# Fitting a nanobody to a dinitrogenase iron-molybdenum cofactor biosynthesis protein

How can a nanobody cover the nonpolar side chains of a helical surface while satisfying the charges and exposed backbone around them? That is the problem at this site on a dinitrogenase iron-molybdenum cofactor biosynthesis protein from Bacillota.

Target sequence: MKIAVNYDNGNIFQHFGSTKQFKLYEVENQKVVSTRLLDANPQGHATLAVQLIDEKVNVVICGTLGMRMLNLLEEGGIEVCGNVEGSCDQAVEAYLEGNLQYSKEAHACSCSH

Starting nanobody: QVQLVESGGGLVQAGGSLRLSCAASGRTTYILAMGWFRQAPGKERDIVAAITSNGSRIYYADSVKGRFTISRDNAKNTVYLQMNSLKPEDTAVYYCNAKGVVLSSVDIYDSWGQGTQVTVSS

Predicted starting complex, target first:
């Protein structure tokens, strides 16, 4: 199982479309076995979702995102845990324990990304 | 911008098997998911099965569960529908579908093949 988190110096970067890095967590038997950083494609847009799909990411933990990005990730088969703040590592541990508080309330405006 | 080419349709006796193939080609478009729909005369086009491009999610209509299997070949950007234990009610035109996105966008669009006829005789 692979989890991605929008990453900024250990914390969850809040604006999905402006993400500079993802932190990828390999999970086996409910434990993180390795991590690495992935530089986000500077072109943005769909390339961010495509990167995660190509990395075989199952779950993304993120902050705010637009409705169209949410739909793109979900159509690509990625579970989205949105509107999360704080430490990337703590969020992943909370997800694995079943204790992560999150929502899928995306920005409703069609002109947001 | 995605072209879809179906193959493998034909005439088969009830209880028989067929395998449909759909090859996707095109530039500047990322394929998020592919699937099969079918349309019998006088009926609406209904979903049969779908699979995401990384294989993480698979869907089957209730009417085909346990009889049909969708699969994909990542290297060829191709999906297959293995149809077993065919019934006369499976007679329809089968359409390949792809959900795609142009990389400079976040908007999803559907592409469709021209269809392949499957006829199941009793």
């Amino acid at each position: 199982m692979k989890i991605a988190v929008n990453y900024d110096n250990g914390n969850i970067f809040q604006h999905f479309g402006s993400t500079k890095q993802f932190k990828l967590y390999e999970v086996e038997n409910q434990k993180v076995v390795s991590t690495r950083l992935l530089d986000a494609n500077p072109q943005g847009h769909a390339t961010l979702a495509v990167q995660l799909i190509d990395e075989k990411v199952n779950v993304v933990i993120c902050g705010t995102l637009g409705m169209r990005m949410l739909n793109l990730l979900e159509e690509g088969g990625i579970e989205v845990c949105g509107n999360v703040e704080g430490s990337c590592d703590q969020a992943v541990e909370a997800y694995l324990e079943g204790n992560l508080q999150y929502s899928k309330e995306a920005h409703a405006c069609s002109c947001s990304h | 911008q995605v072209q879809l080419v179906e193959s493998g349709g034909g005439l088969v006796q009830a209880g028989g098997s067929l395998r449909l193939s759909c090859a996707a080609s095109g530039r500047t478009t990322y394929i998020l998911a592919m699937g099969w729909f079918r349309q019998a005369p006088g009926k609406e086009r209904d979903i049969v099965a779908a699979i995401t491009s990384n294989g993480s999610r698979i869907y089957y209509a209730d009417s085909v569960k346990g009889r049909f299997t969708i699969s994909r070949d990542n290297a060829k950007n191709t999906v297959y529908l293995q149809m077993n234990s065919l019934k006369p009610e499976d007679t329809a035109v089968y359409y390949c579908n792809a959900k795609g996105v142009v990389l400079s966008s976040v908007d999803i669009y559907d592409s469709w093949g021209q269809g392949t006829q499957v006829t199941v005789s009793s």

Numbering is sequential along each chain, with no antibody scheme. The binder's CDR1 loop lies against target V50, I53, D54, L72 and E75. CDR2 meets target G76 and G77, while CDR3 reaches from target H45 and A46 to the helix bearing R68.

Every structure and outcome here comes from computational prediction, and none from an experiment. All changes are in the binder, and each variant builds on the best design so far.

## Y30Q, S56Q, V101L and D107N

Checked in silico, Y30Q, S56Q, V101L and D107N together look like a large downgrade and are dropped. Binder Y30 originally covers target V50 and I53 and hydrogen-bonds to D54, while binder D107 pairs with target R68. Losing both ring and charge may be costly, but the variant has no reliable pose to inspect.

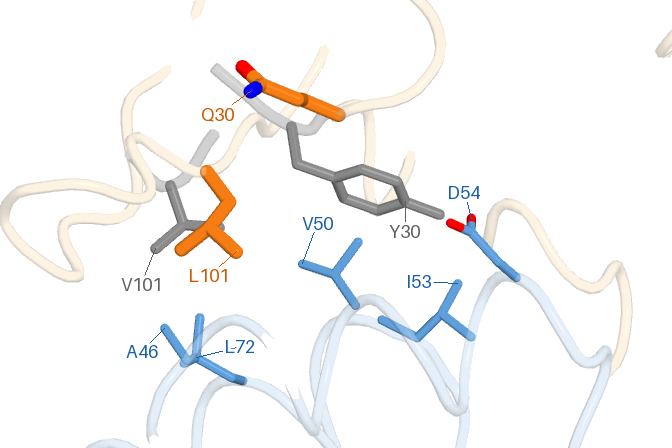
Y30Q and V101L near target A46, V50, I53, D54 and L72, with old side chains gray, new ones orange and target residues blue. Here and below, any dashes link polar atoms that lie close in one sampled model; the text follows the consensus of the predictions, so the two can differ.

## T29S, S56N, S104N and D107G

Combining T29S, S56N, S104N and D107G greatly weakens predicted binding, so the starting design stays. Binder T29 and S104 make little contact to begin with. The new placement is uncertain, but glycine at 107 cannot keep the salt bridge to target R68 and may loosen CDR3.

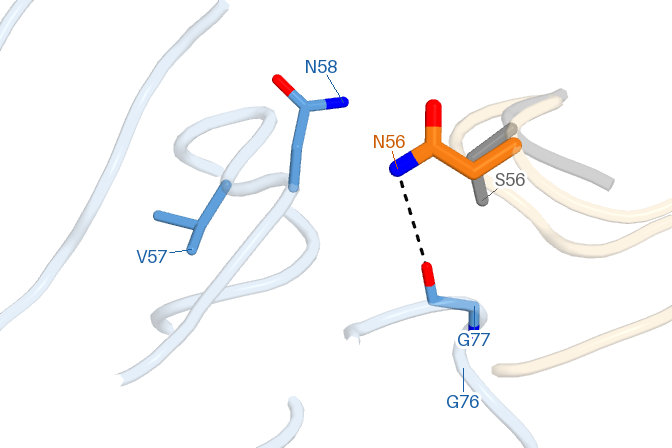
S56N beside target V57, N58, G76 and G77.

## Y30L and S104T

Given Y30L and S104T, the variant is expected to bind far less well than the best design so far and is set aside. No dependable complex emerges. Leucine is nonpolar but cannot supply tyrosine's hydrogen bond to target D54, plausibly a greater loss than binder S104, which only grazes target H45.

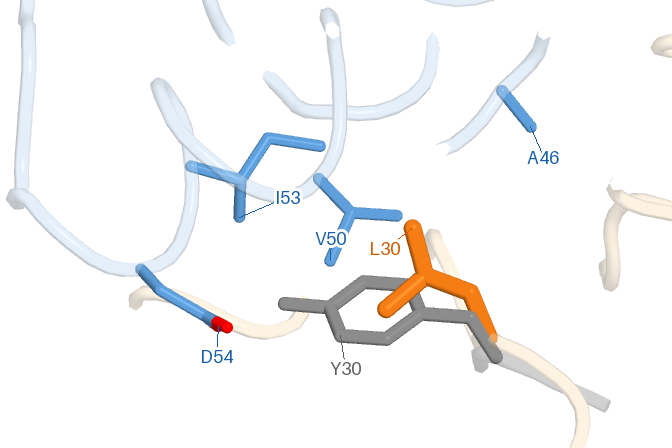
Y30L, overlaid on the earlier pose, near target A46, V50, I53 and D54.

## Y30F, L103Q, V106L and I108Q

Computed scoring places Y30F, L103Q, V106L and I108Q far below the best design so far, which stands. Phenylalanine lacks the hydroxyl that reaches target D54, and polar glutamines replace side chains resting on target V50 and L72. Either could hurt, though the pose is too uncertain to tell.

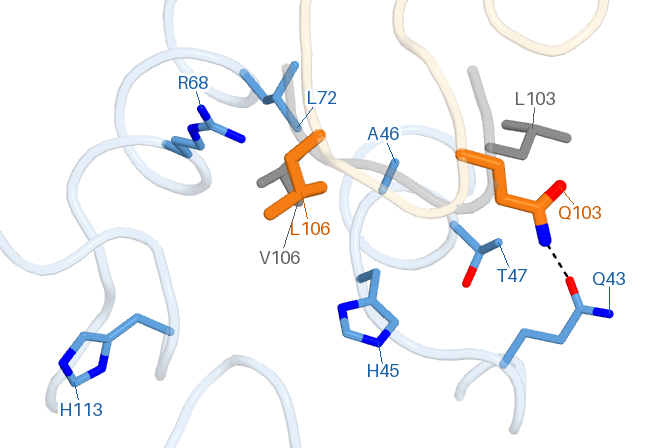
V106L and L103Q near target H45, A46, T47, R68 and L72.

## A33P, S56T, S104N and S105G

In silico, A33P, S56T, S104N and S105G should sharply lower affinity, and none is kept. Binder S105 bonds to target A46 through its backbone, which glycine could also do. Altered loop flexibility from proline and glycine is a possible cause, with no trustworthy pose to confirm it.

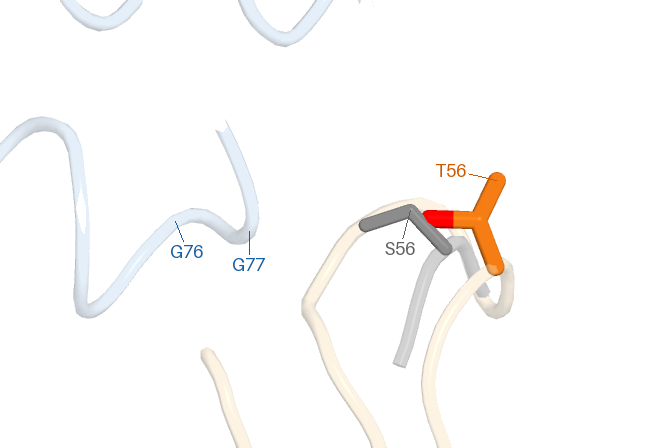
S56T, overlaid on the earlier pose, beside target G76 and G77.

## Y30A and R57F

On a computational check, Y30A with R57F looks like a major step down and is discarded. Alanine removes the ring covering target V50 and I53, and phenylalanine replaces a flexible cation lying against target G77. The binder finds no convincing placement, and either change could be responsible.

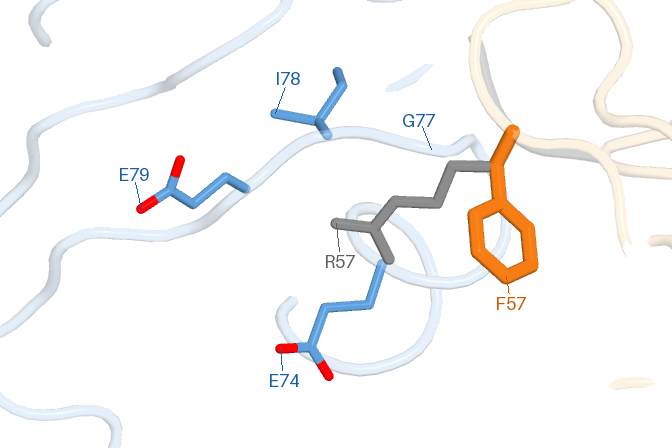
R57F, overlaid on the earlier pose, near target E74, G77, I78 and E79.

## S56N and S104D

S56N with S104D improves predicted binding, and both carry forward. Serine at binder position 56 hydrogen-bonds only to the backbone of target G77. Asparagine keeps that bond and adds others to target N58 and the V57 backbone, while binder N54 gains one to the target G76 backbone.

An amide both donates and accepts hydrogen bonds, which may suit this exposed loop. Binder D104 only brushes target Q43 and H45, but its share cannot be separated. S56N also appears in an earlier losing variant, so accompanying changes matter.

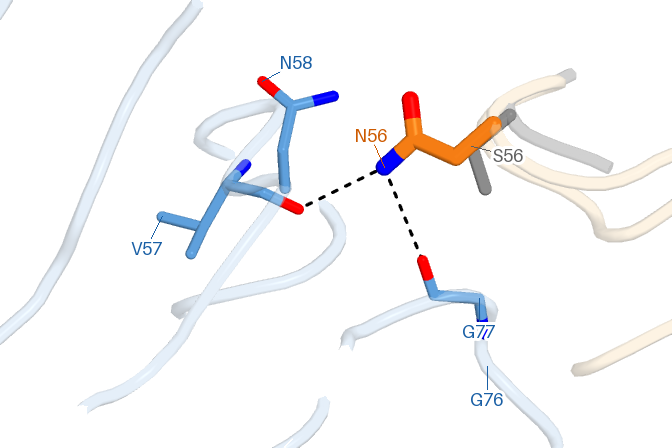
S56N with target V57, N58, G76 and G77.

## R57E and D104S

With R57E and D104S, expected binding falls far short of the best design so far, and both are rejected. Binder position 57 still rests on target G77, and binder position 104 remains marginal, so contacts do not explain the drop. Repulsion between the new glutamate and nearby target E74 is one possibility.

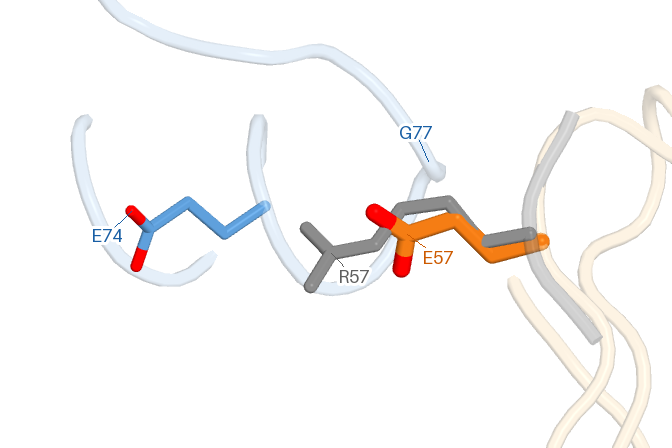
R57E near target E74 and G77.

## Y30F, R57K, V102H and V106T

The prediction ranks Y30F, R57K, V102H and V106T far below the best design so far, so the set is dropped. Binder F30 still covers target V50 and I53 but loses the bond to D54. Binder T106 gains a hydrogen bond to target R68 while leaving H45 and L72, and binder S105 loses its backbone bond to target A46. These losses suggest a shifted CDR3.

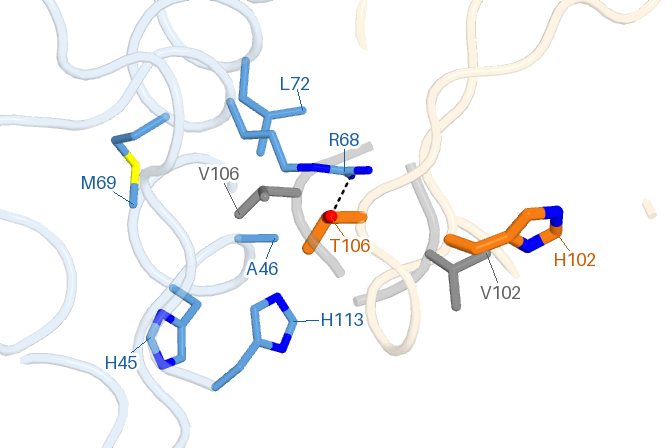
V106T and V102H near target H45, A46, R68, M69 and L72.

## Y30N and V102E

Y30N and V102E should greatly reduce modelled affinity, and neither is retained. Unlike tyrosine, binder N30 scarcely reaches target V50, and binder E102 finds no steady partner. CDR2 gains contacts with target K56 and V57, but binder L32 leaves target L72 and binder K99 leaves target E75. The new contacts apparently fail to repay the lost packing.

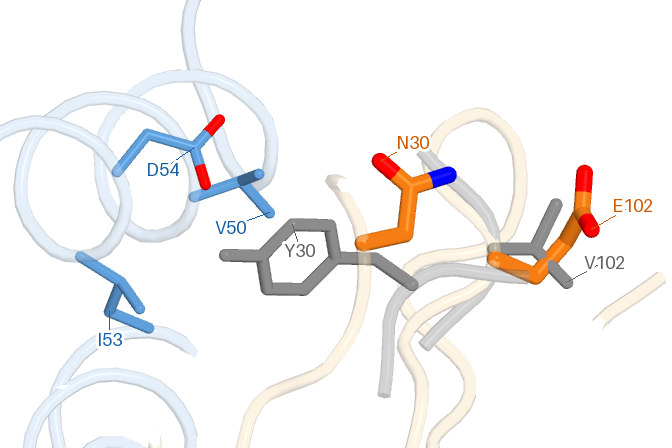
Y30N and V102E with target V50, I53 and D54.

## R57K and V102Y

Checked in silico, R57K with V102Y looks like an upgrade and becomes the best design so far. Lysine preserves arginine's positive charge and its contact with target G77. Tyrosine, like valine before it, only skims target A46. The contacts leave this gain unexplained.

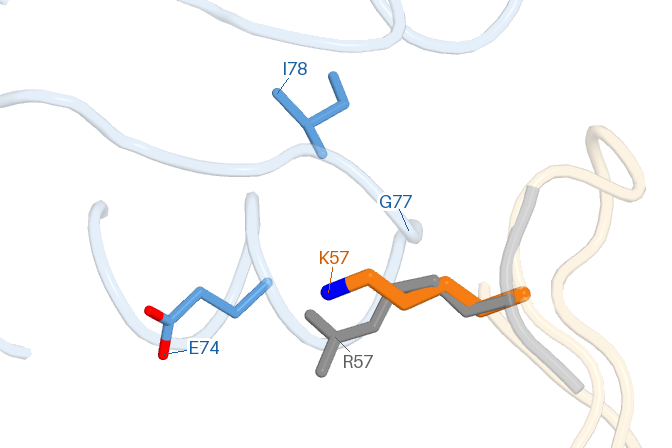
R57K near target E74, G77 and I78.

## L32H, N54S, L103I and I108S

Together, L32H, N54S, L103I and I108S severely weaken predicted binding and are left behind. Binder L32 and I108 both lie against target L72 and E75 beforehand. More polar replacements probably cover this helix poorly, although no reliable pose shows it.

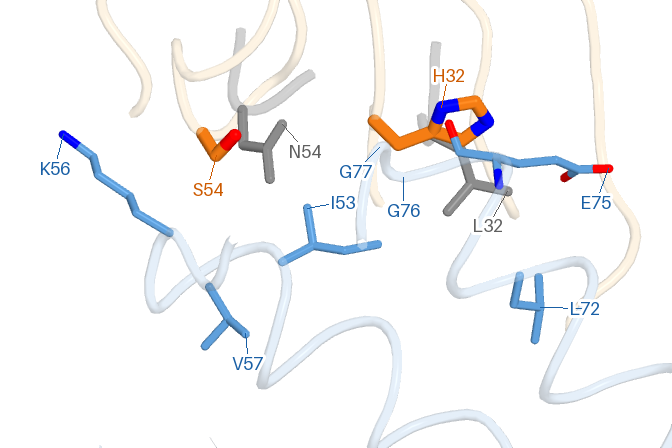
L32H and N54S near target I53, L72, E75, G76 and G77.

## N56L, S105R, D107G and I108L

Given N56L, S105R, D107G and I108L, the variant is expected to trail the best design so far by a wide margin and is discarded. Its placement is unresolved. Leucine cannot reproduce binder N56's hydrogen bonds to target V57 and N58, and glycine cannot pair with target R68, so both loops may lose polar anchors.

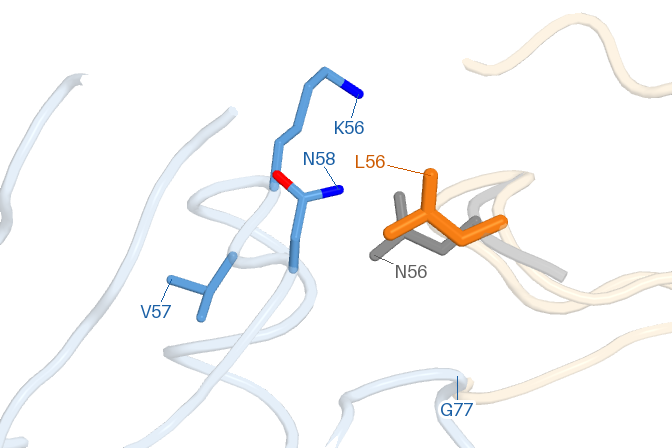
N56L beside target K56, V57, N58 and G77.

## T52I and N56S

Computed scoring puts T52I with N56S far beneath the best design so far, which is kept. Isoleucine retains threonine's contact with target G76 but loses G77. Serine holds none of asparagine's contacts, and binder L32 leaves target E75. CDR2 seems to fit the target loop less closely, through either change or both.

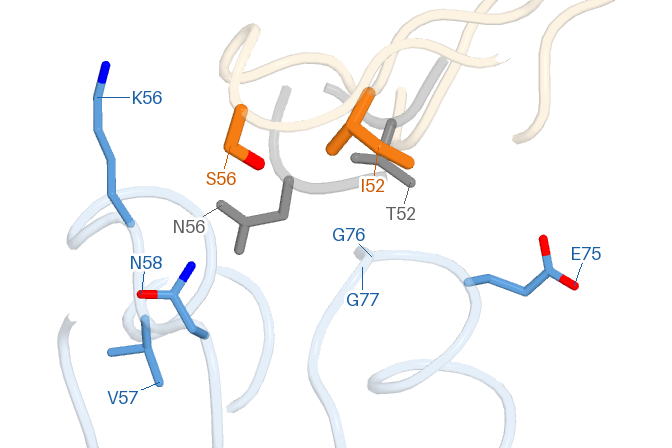
T52I and N56S near target V57, N58, E75, G76 and G77.

## T52R, K57L, S105A and D107Y

In silico, T52R, K57L, S105A and D107Y should lower affinity steeply, and they are not adopted. Binder R52 adds a hydrogen bond to the target E75 backbone. However, binder L57 loses target G77, and CDR3 loses both its backbone bond to target A46 and its salt bridge to R68, probably outweighing that gain.

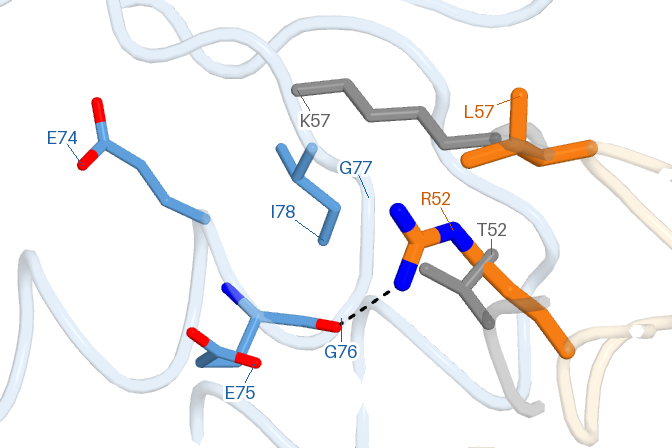
T52R and K57L near target E74, E75, G76, G77 and I78.

## T52R, S53R, D104A and D107V

Evaluated computationally, T52R, S53R, D104A and D107V look like a large downgrade and are dropped. Binder position 53, previously almost out of contact, forms a salt bridge with target D54. Yet valine forfeits the bridge to target R68, and binder S105 switches its backbone bond from target A46 to R68. A new ion pair need not make up for disrupted contacts elsewhere.

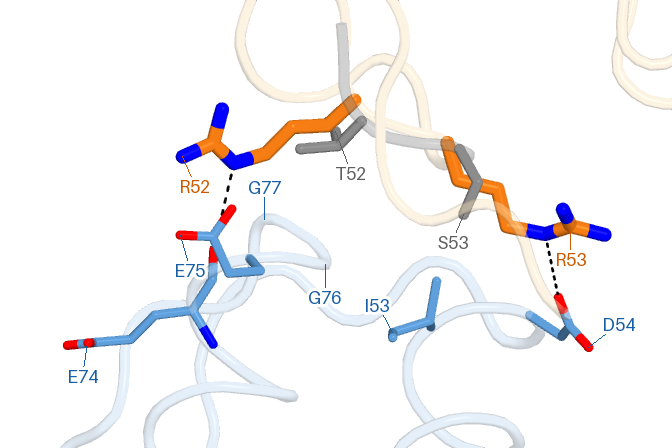
T52R and S53R near target I53, D54, E75, G76 and G77.

## A33S, G100A, V106T and D107E

Combining A33S, G100A, V106T and D107E improves predicted binding, and all are kept. Where alanine hardly meets target E75, binder S33 rests against it and forms a hydrogen bond. Binder E107 preserves the salt bridge to target R68, and binder A100 makes no steady contact.

Threonine, similar in shape to valine, this time keeps the contacts with target H45, R68 and L72. Adding a bond while preserving existing contacts may explain the gain, but no single change is isolated.

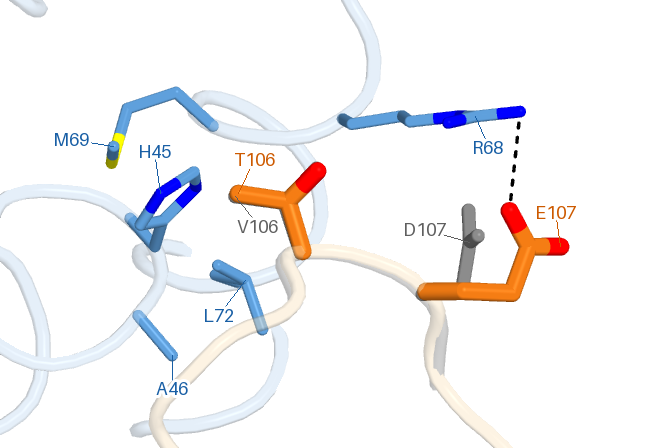
V106T and D107E near target H45, A46, R68, M69 and L72.

## L32F and L103I

With L32F and L103I, the variant is expected to bind much more weakly than the best design so far and is rejected. Binder F32 keeps target L72 and E75 and also reaches A49, V50, I53 and G76, while binder I103 settles on target T47. Meanwhile, binder Y30 loses its packing and hydrogen bond with target D54. The added ring may crowd the tyrosine out of position.

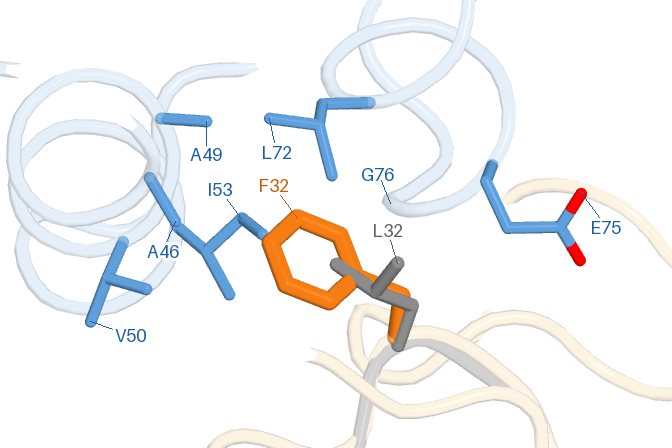
L32F among target A49, V50, I53, L72, E75 and G76.

## The resulting design

The best design overall carries A33S, S56N, R57K, G100A, V102Y, S104D, V106T and D107E. Its predicted binding is far better than the starting nanobody's, and its interface is modelled with confidence.

Final sequence: QVQLVESGGGLVQAGGSLRLSCAASGRTTYILSMGWFRQAPGKERDIVAAITSNGNKIYYADSVKGRFTISRDNAKNTVYLQMNSLKPEDTAVYYCNAKAVYLDSTEIYDSWGQGTQVTVSS

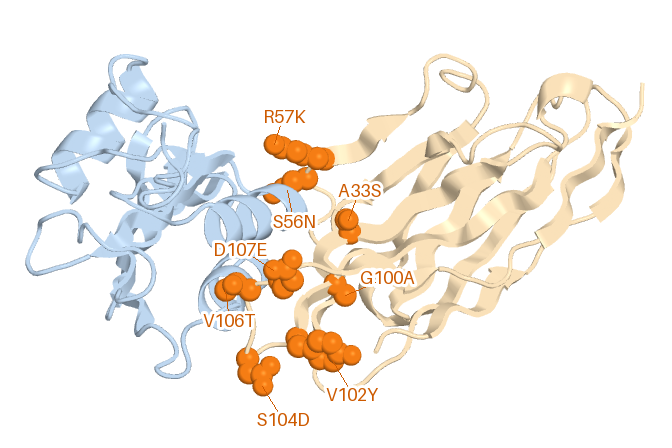
The final complex, with the target pale blue, the binder pale orange and side chains that differ from the start as orange spheres.

## What this target wants from a binder

Because the changes come in groups, preferences at single positions are inferences. In CDR1, the predictions favor tyrosine at 30, with its ring on target V50 and I53 and its hydroxyl at D54. They also favor leucine at binder position 32 against target L72, and a small hydrogen-bond donor at 33 for target E75.

In CDR2, they favor binder T52 against target G76 and G77, asparagines at 54 and 56 to bond with exposed target backbone, and a positive side chain at binder position 57.

In CDR3, they favor an acid at 107 facing target R68, nonpolar binder V101 and I108 around target L72, and valine or threonine at 106. The loop should hold the backbone of binder S105 against target A46.

The predictions disfavor sets of changes that replace binder Y30, remove the charge at 107, or put polar side chains at 32 or 108. They also disfavor added bulk or new ion pairs that come at the expense of these existing contacts.